How can a binder grip a surface where nonpolar side chains lie among charged groups and exposed backbone? It must cover the greasy parts without stranding polar atoms away from water. That is the problem at this site on a putative cysteine synthase from Sinorhizobium fredii, paired here with a helical minibinder of 116 residues. All structures and binding outcomes are computational estimates, and none has been measured.

Target sequence: MLHTTVTQLIGQTPVMSIDVPGRNATLVLKIEKNNPGGSMKDRMARSMVIAALQDGRLPPGGTIVESSSGNTGTGLALAALEFGLRFIAVVDHHAAPDKIRMMRALGAEIRYVEGDFREDEVAVVERQRLAAQLGAQLPGALFMNQSDNPANPEGYTGLVDELVAQLPDGIDAFVGCVGTGGSMTGISQRLKRNNPAVRTIAVEPAGSIVFGKPGHPYYQSGTGTPAGDEVGKVLDYGCIDEGVQVTDTQAFETARYIARRKGLLVGGSTGGAIYKALEFIGAGKLTGTVVTTVADGGEKYLGTIFDEEWMAKRRLLDPAIAAQLDGWLFGKARAA

Starting binder: SPEELFRQAYKYLLMGRFEEALKRLEEVVKENPDHPRALYNIALVHFWQGNTEKSIETFERAIEVDPSNVLYWAWLAFLLYYTGRPEEARKVLEEGLQRFPESERLKELLERLKKE

The site includes target helix residues I50, L53, Q54 and F83, and loop residues P60, G61 and P139. Each round modifies the best design so far, called the parent.

How does V28A+Y82R fare, when binder V28 has no steady target contact and binder Y82, on helix 5, only grazes target G84?

It is predicted to fare about equally, so the parent stays. A28 also makes no lasting contact, and R82 merely brushes target L81, E82 and G84, probably too lightly to matter.

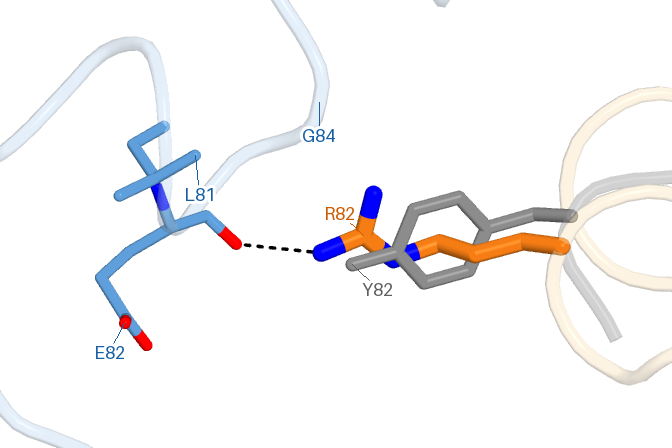
Y82R near target L81, E82 and G84, with the old side chain gray, the new one orange and target residues blue. The close-ups each come from a single predicted structure, whose polar contacts are dashed; only those that persist from model to model count as bonds in the text.

Is R37Y+Y82R better, worse or a tie? It pairs the same arginine substitution with one at binder R37, a helix 3 residue without a steady target partner.

A predicted tie, and neither substitution is kept. Y37 hydrogen-bonds to target Q54, and R82 to the backbone of target E82. Such bonds may only repay the cost of displacing water.

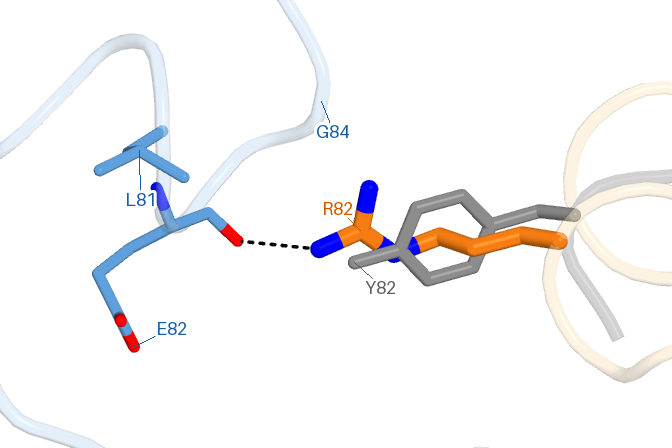
Y82R beside target L81, E82 and G84.

How does F47M+Y82R rate, given that binder F47, on helix 3, rests against target F83?

Slightly beneficial, by prediction, and it becomes the parent. M47 has no steady contact, R82 skims target residues 81 to 84, and binder Y40 now leans on target Q54. These contacts do not clearly explain the gain.

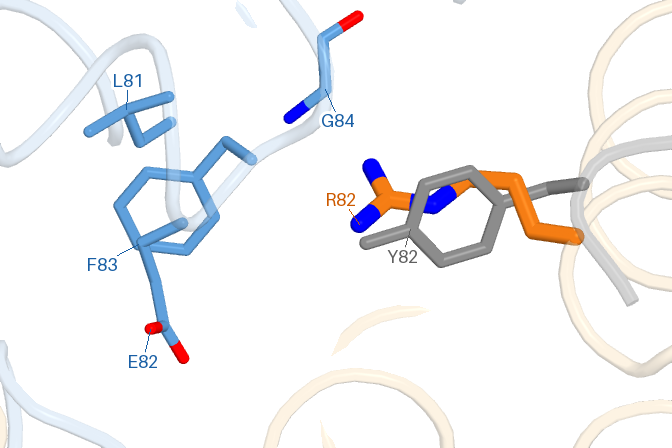
Y82R with target L81, E82, F83 and G84.

Which way does Y10W+M47F shift affinity? Binder Y10, on helix 1, lies against target Q54, while M47 has no target partner.

Downward, in the prediction, so the parent stands. W10 still meets target Q54 and F47 grazes target F83, but binder L14 loses target I50. The larger ring may nudge helix 1, though neither substitution is tested alone.

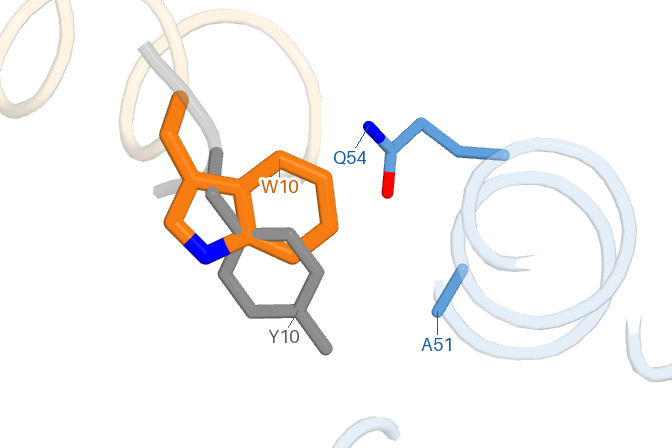
Y10W near target A51 and Q54.

How does M47F+F78Y fare, where binder F78, on helix 5, covers target P60, G61 and G84?

It is predicted to fare slightly worse and is dropped. Y78 keeps target P60 and G61 and hydrogen-bonds to the G84 backbone, while F47 finds no steady contact. Burying a hydroxyl may cost more than the bond returns, but M47F could also be responsible.

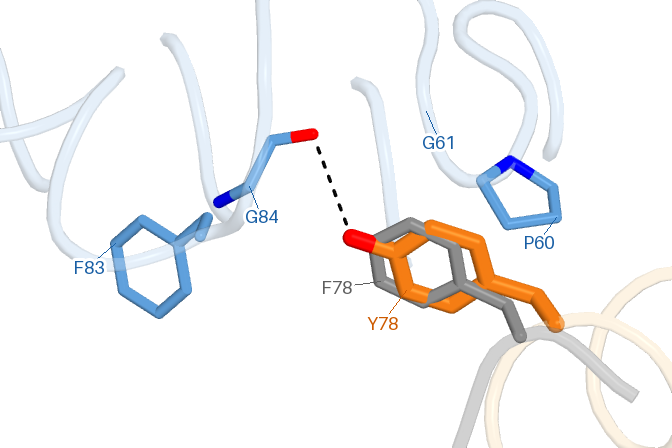
F78Y among target P60, G61, F83 and G84.

Is M47F+L71R better, worse or a tie, given that binder L71, on helix 5, touches target P59?

A computed tie, leaving the parent in place. R71 bonds to the backbone of target D55 and lies against G56, and F47 meets target F83. However, binder L14 loses target I50 and binder W48 loses target L53, so gains and losses may cancel.

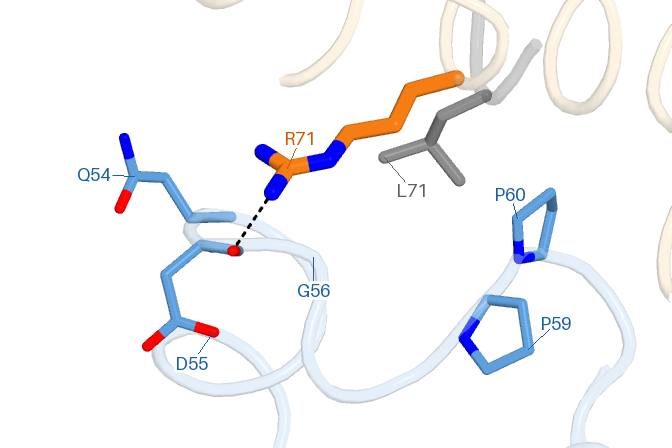
L71R near target D55, G56 and P59.

How does M47F+L71F rate, with a ring replacing that same leucine beside target P59?

Harmful, the prediction suggests, and it is discarded. F71 covers target G56 and P59, and F47 meets target F83, yet binder L14 and Y40 lose their packing against target I50 and Q54, respectively. Local gains may come at the expense of fit elsewhere.

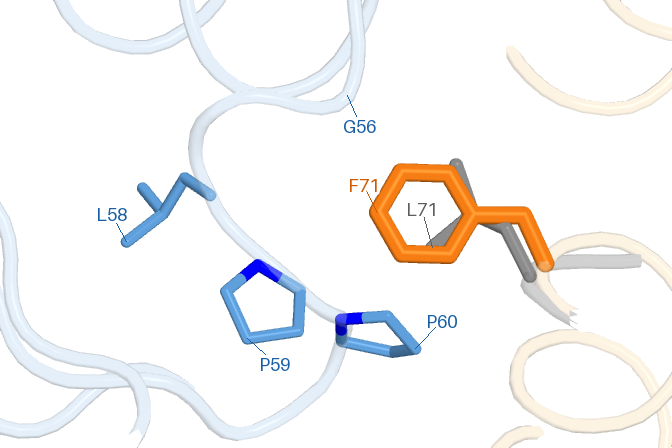
L71F with target G56, L58, P59 and P60.

Which way does W48M+E108I move affinity? Binder W48, on helix 3, sits against target I50, L53 and F83, while binder E108, on helix 7, just reaches target P139.

Upward; predicted affinity rises, making this the parent. M48 keeps target I50 and F83, and I108 settles against target P139. Binder F18 and M47 gain target Q8 and F83, respectively, and binder Y40 trades packing against target Q54 for a bond to its backbone. Isoleucine plausibly suits a proline ring better than glutamate does, though either substitution could carry the gain.

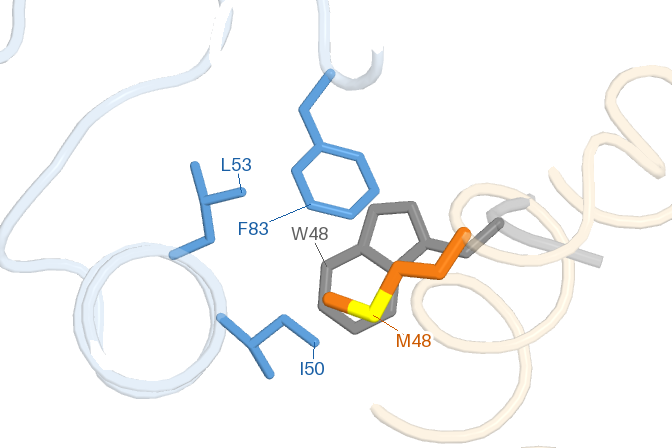
W48M against target I50, L53 and F83.

How does F78K fare, exchanging the binder's ring over target P60, G61 and G84 for lysine?

It is predicted to fare far worse, so F78 stays. K78 reaches target P60 and G84 but not G61, and binder M15 loses both its backbone bond to target R46 and its contact with target G158. This lone substitution accounts for the drop, probably because a flexible, charged chain replaces a flat, nonpolar face.

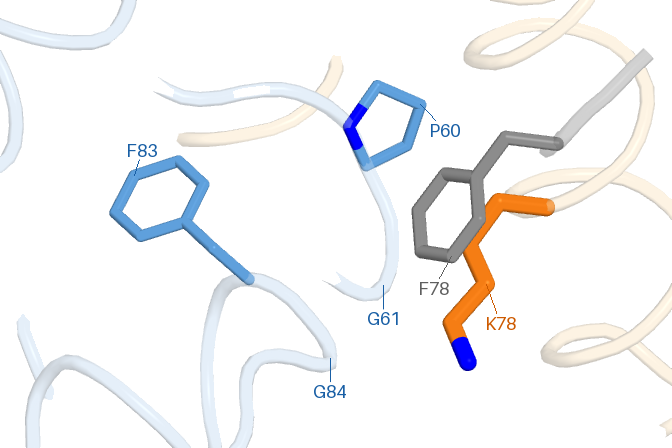
F78K among target P60, G61, F83 and G84.

Is M47F+M48F better, worse or a tie? Both binder methionines touch target F83, and M48 also touches target I50.

Better, as computed, and both substitutions pass into the parent. F47 keeps target F83, while F48 spans target I50, L53 and F83. Phenylalanine may fill this patch more fully than methionine without tryptophan's bulk, although its effect cannot be separated from that of F47.

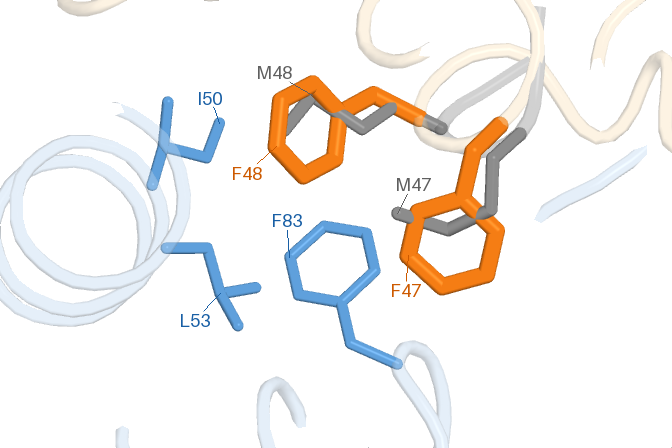
M48F+M47F beside target I50, L53 and F83.

How does F48W+W75Y+I108E rate? Binder F48 covers that patch, W75 on helix 5 bridges target L53 and P60, and I108 rests on target P139.

Very harmful to predicted binding, so the parent is retained. W48 reaches the same patch, but Y75 loses target L53 and E108 only grazes target P139. Binder Y40 and N41 also lose hydrogen bonds to target Q54. Reduced nonpolar coverage is a plausible cause, with no single substitution isolated.

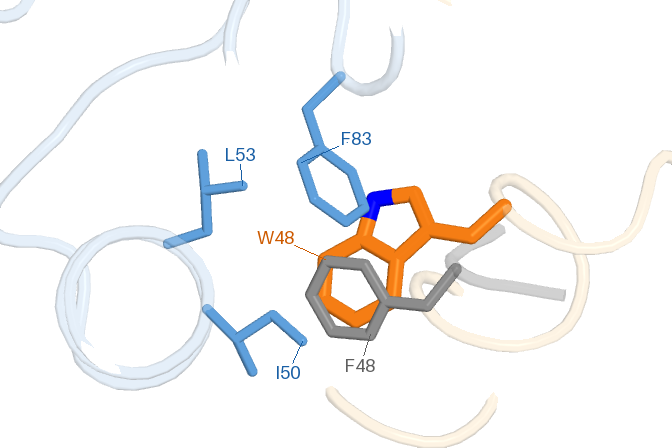
F48W against target I50, L53 and F83.

Where does L14I+F48W+I108E send affinity? Alongside the same two reversions to starting residues, it alters binder L14, on helix 1, which contacts target I50, A51 and E154.

Downward; modelled affinity drops, and nothing is kept. I14 touches target S47 and E154 but misses I50 and A51, while W48 keeps the patch and E108 scarcely reaches target P139. Isoleucine's branching near the backbone may fit poorly, but the reversions could explain the loss themselves.

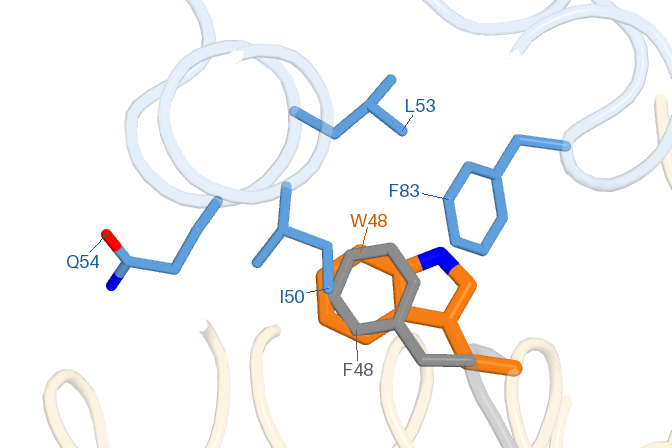
F48W near target I50, L53, Q54 and F83.

How does M15L+F48W+I108E fare, given that binder M15, on helix 1, lies against target G158 and bonds through its backbone to target R46?

It is predicted to fare far worse, and the parent remains. L15 keeps both contacts and adds target G155, so its own contacts do not explain the drop. E108's weaker contact with target P139 may contribute, as may binder F47 and L44 slipping from target F83 and Q54.

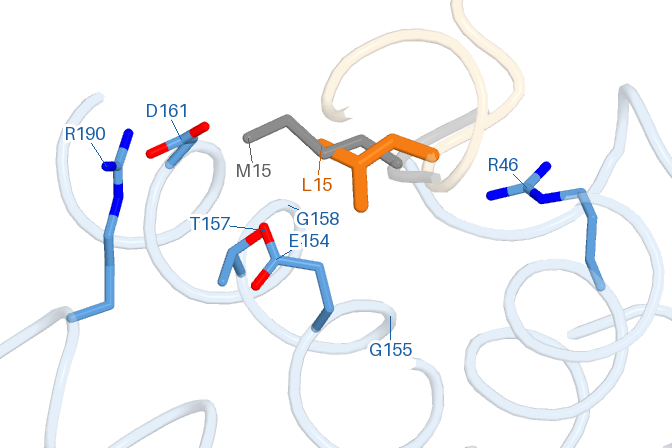
M15L near target R46, G155 and G158.

Is F48W+A74G+I108E better, worse or a tie, when binder A74, on helix 5, nestles against target P60?

Far worse in the prediction, and it is set aside. G74 hardly reaches target P60 and E108 has no steady contact, though W48 still covers the patch. Glycine removes a methyl group and tends to loosen helices, which may compound any cost of the reversions.

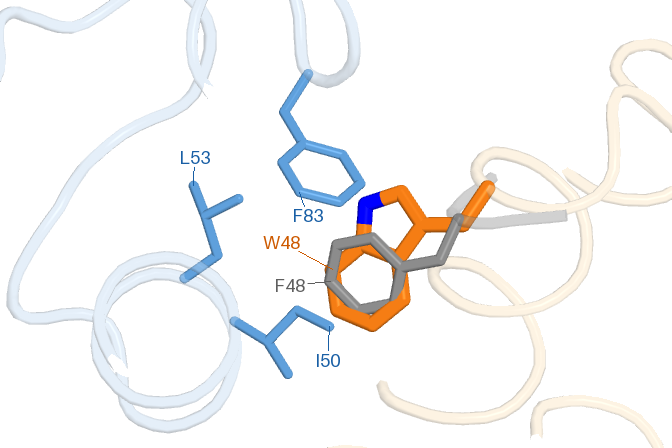
F48W with target I50, L53 and F83.

How does R7E+F48W+I108E rate, given that binder R7, on helix 1, makes no lasting target contact?

Very harmful, as modelled, so the parent is unchanged. Neither E7 nor E108 holds a target contact. W48 keeps the patch, but binder Y40 loses its bond to target Q54 and binder L44 its packing there, as in every round combining these reversions. That pattern suggests a shared cost, while the contacts cannot explain any added effect of the charge reversal.

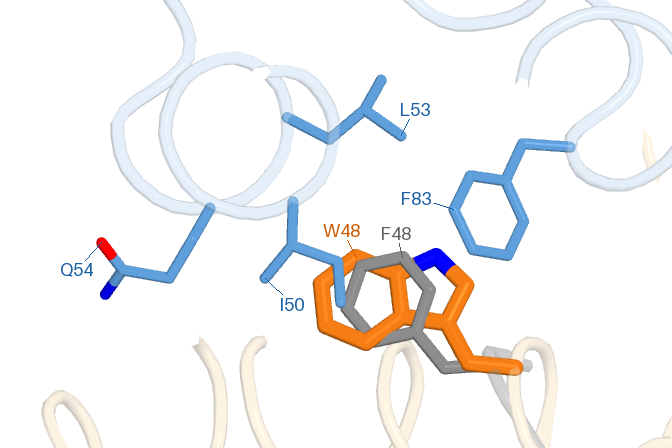
F48W beside target I50, L53, Q54 and F83.

Which design is best overall? It is the parent from round ten, which differs from the start by W48F+Y82R+E108I and is predicted to bind far better.

Final binder: SPEELFRQAYKYLLMGRFEEALKRLEEVVKENPDHPRALYNIALVHFFQGNTEKSIETFERAIEVDPSNVLYWAWLAFLLYRTGRPEEARKVLEEGLQRFPESERLKILLERLKKE

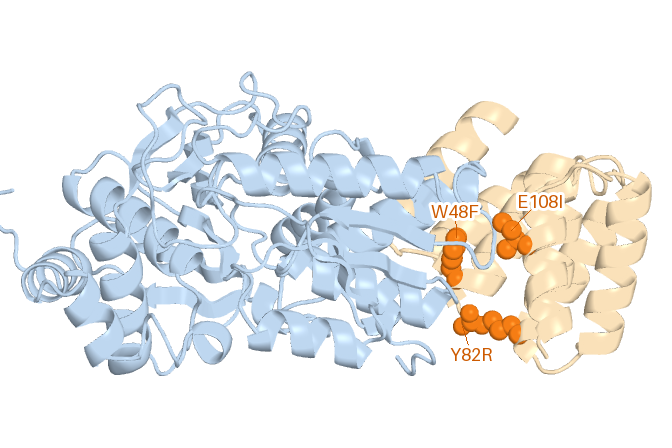
The whole final complex, with the target pale blue, the binder pale orange and side chains that differ from the start as orange spheres.

What does this target want from a binder? The predictions favor well-fitted nonpolar side chains: binder F47 and F48 over the target's I50, L53 and F83 patch, binder A74, W75 and F78 around target P60, and binder I108 against target P139. The case for F78 is the most direct, since the others change only in combinations. Binder L14 and M15 seat helix 1.

Around this core, the favored design keeps hydrogen bonds from binder Y40 and N41 to target Q54, a salt bridge from binder R17 to target D161, and bonds from binder R82, R105 and R112 to the target backbone. The predictions argue against lysine at binder position 78, against restoring W48 together with E108, and against assuming that an extra hydrogen bond or a larger ring will help.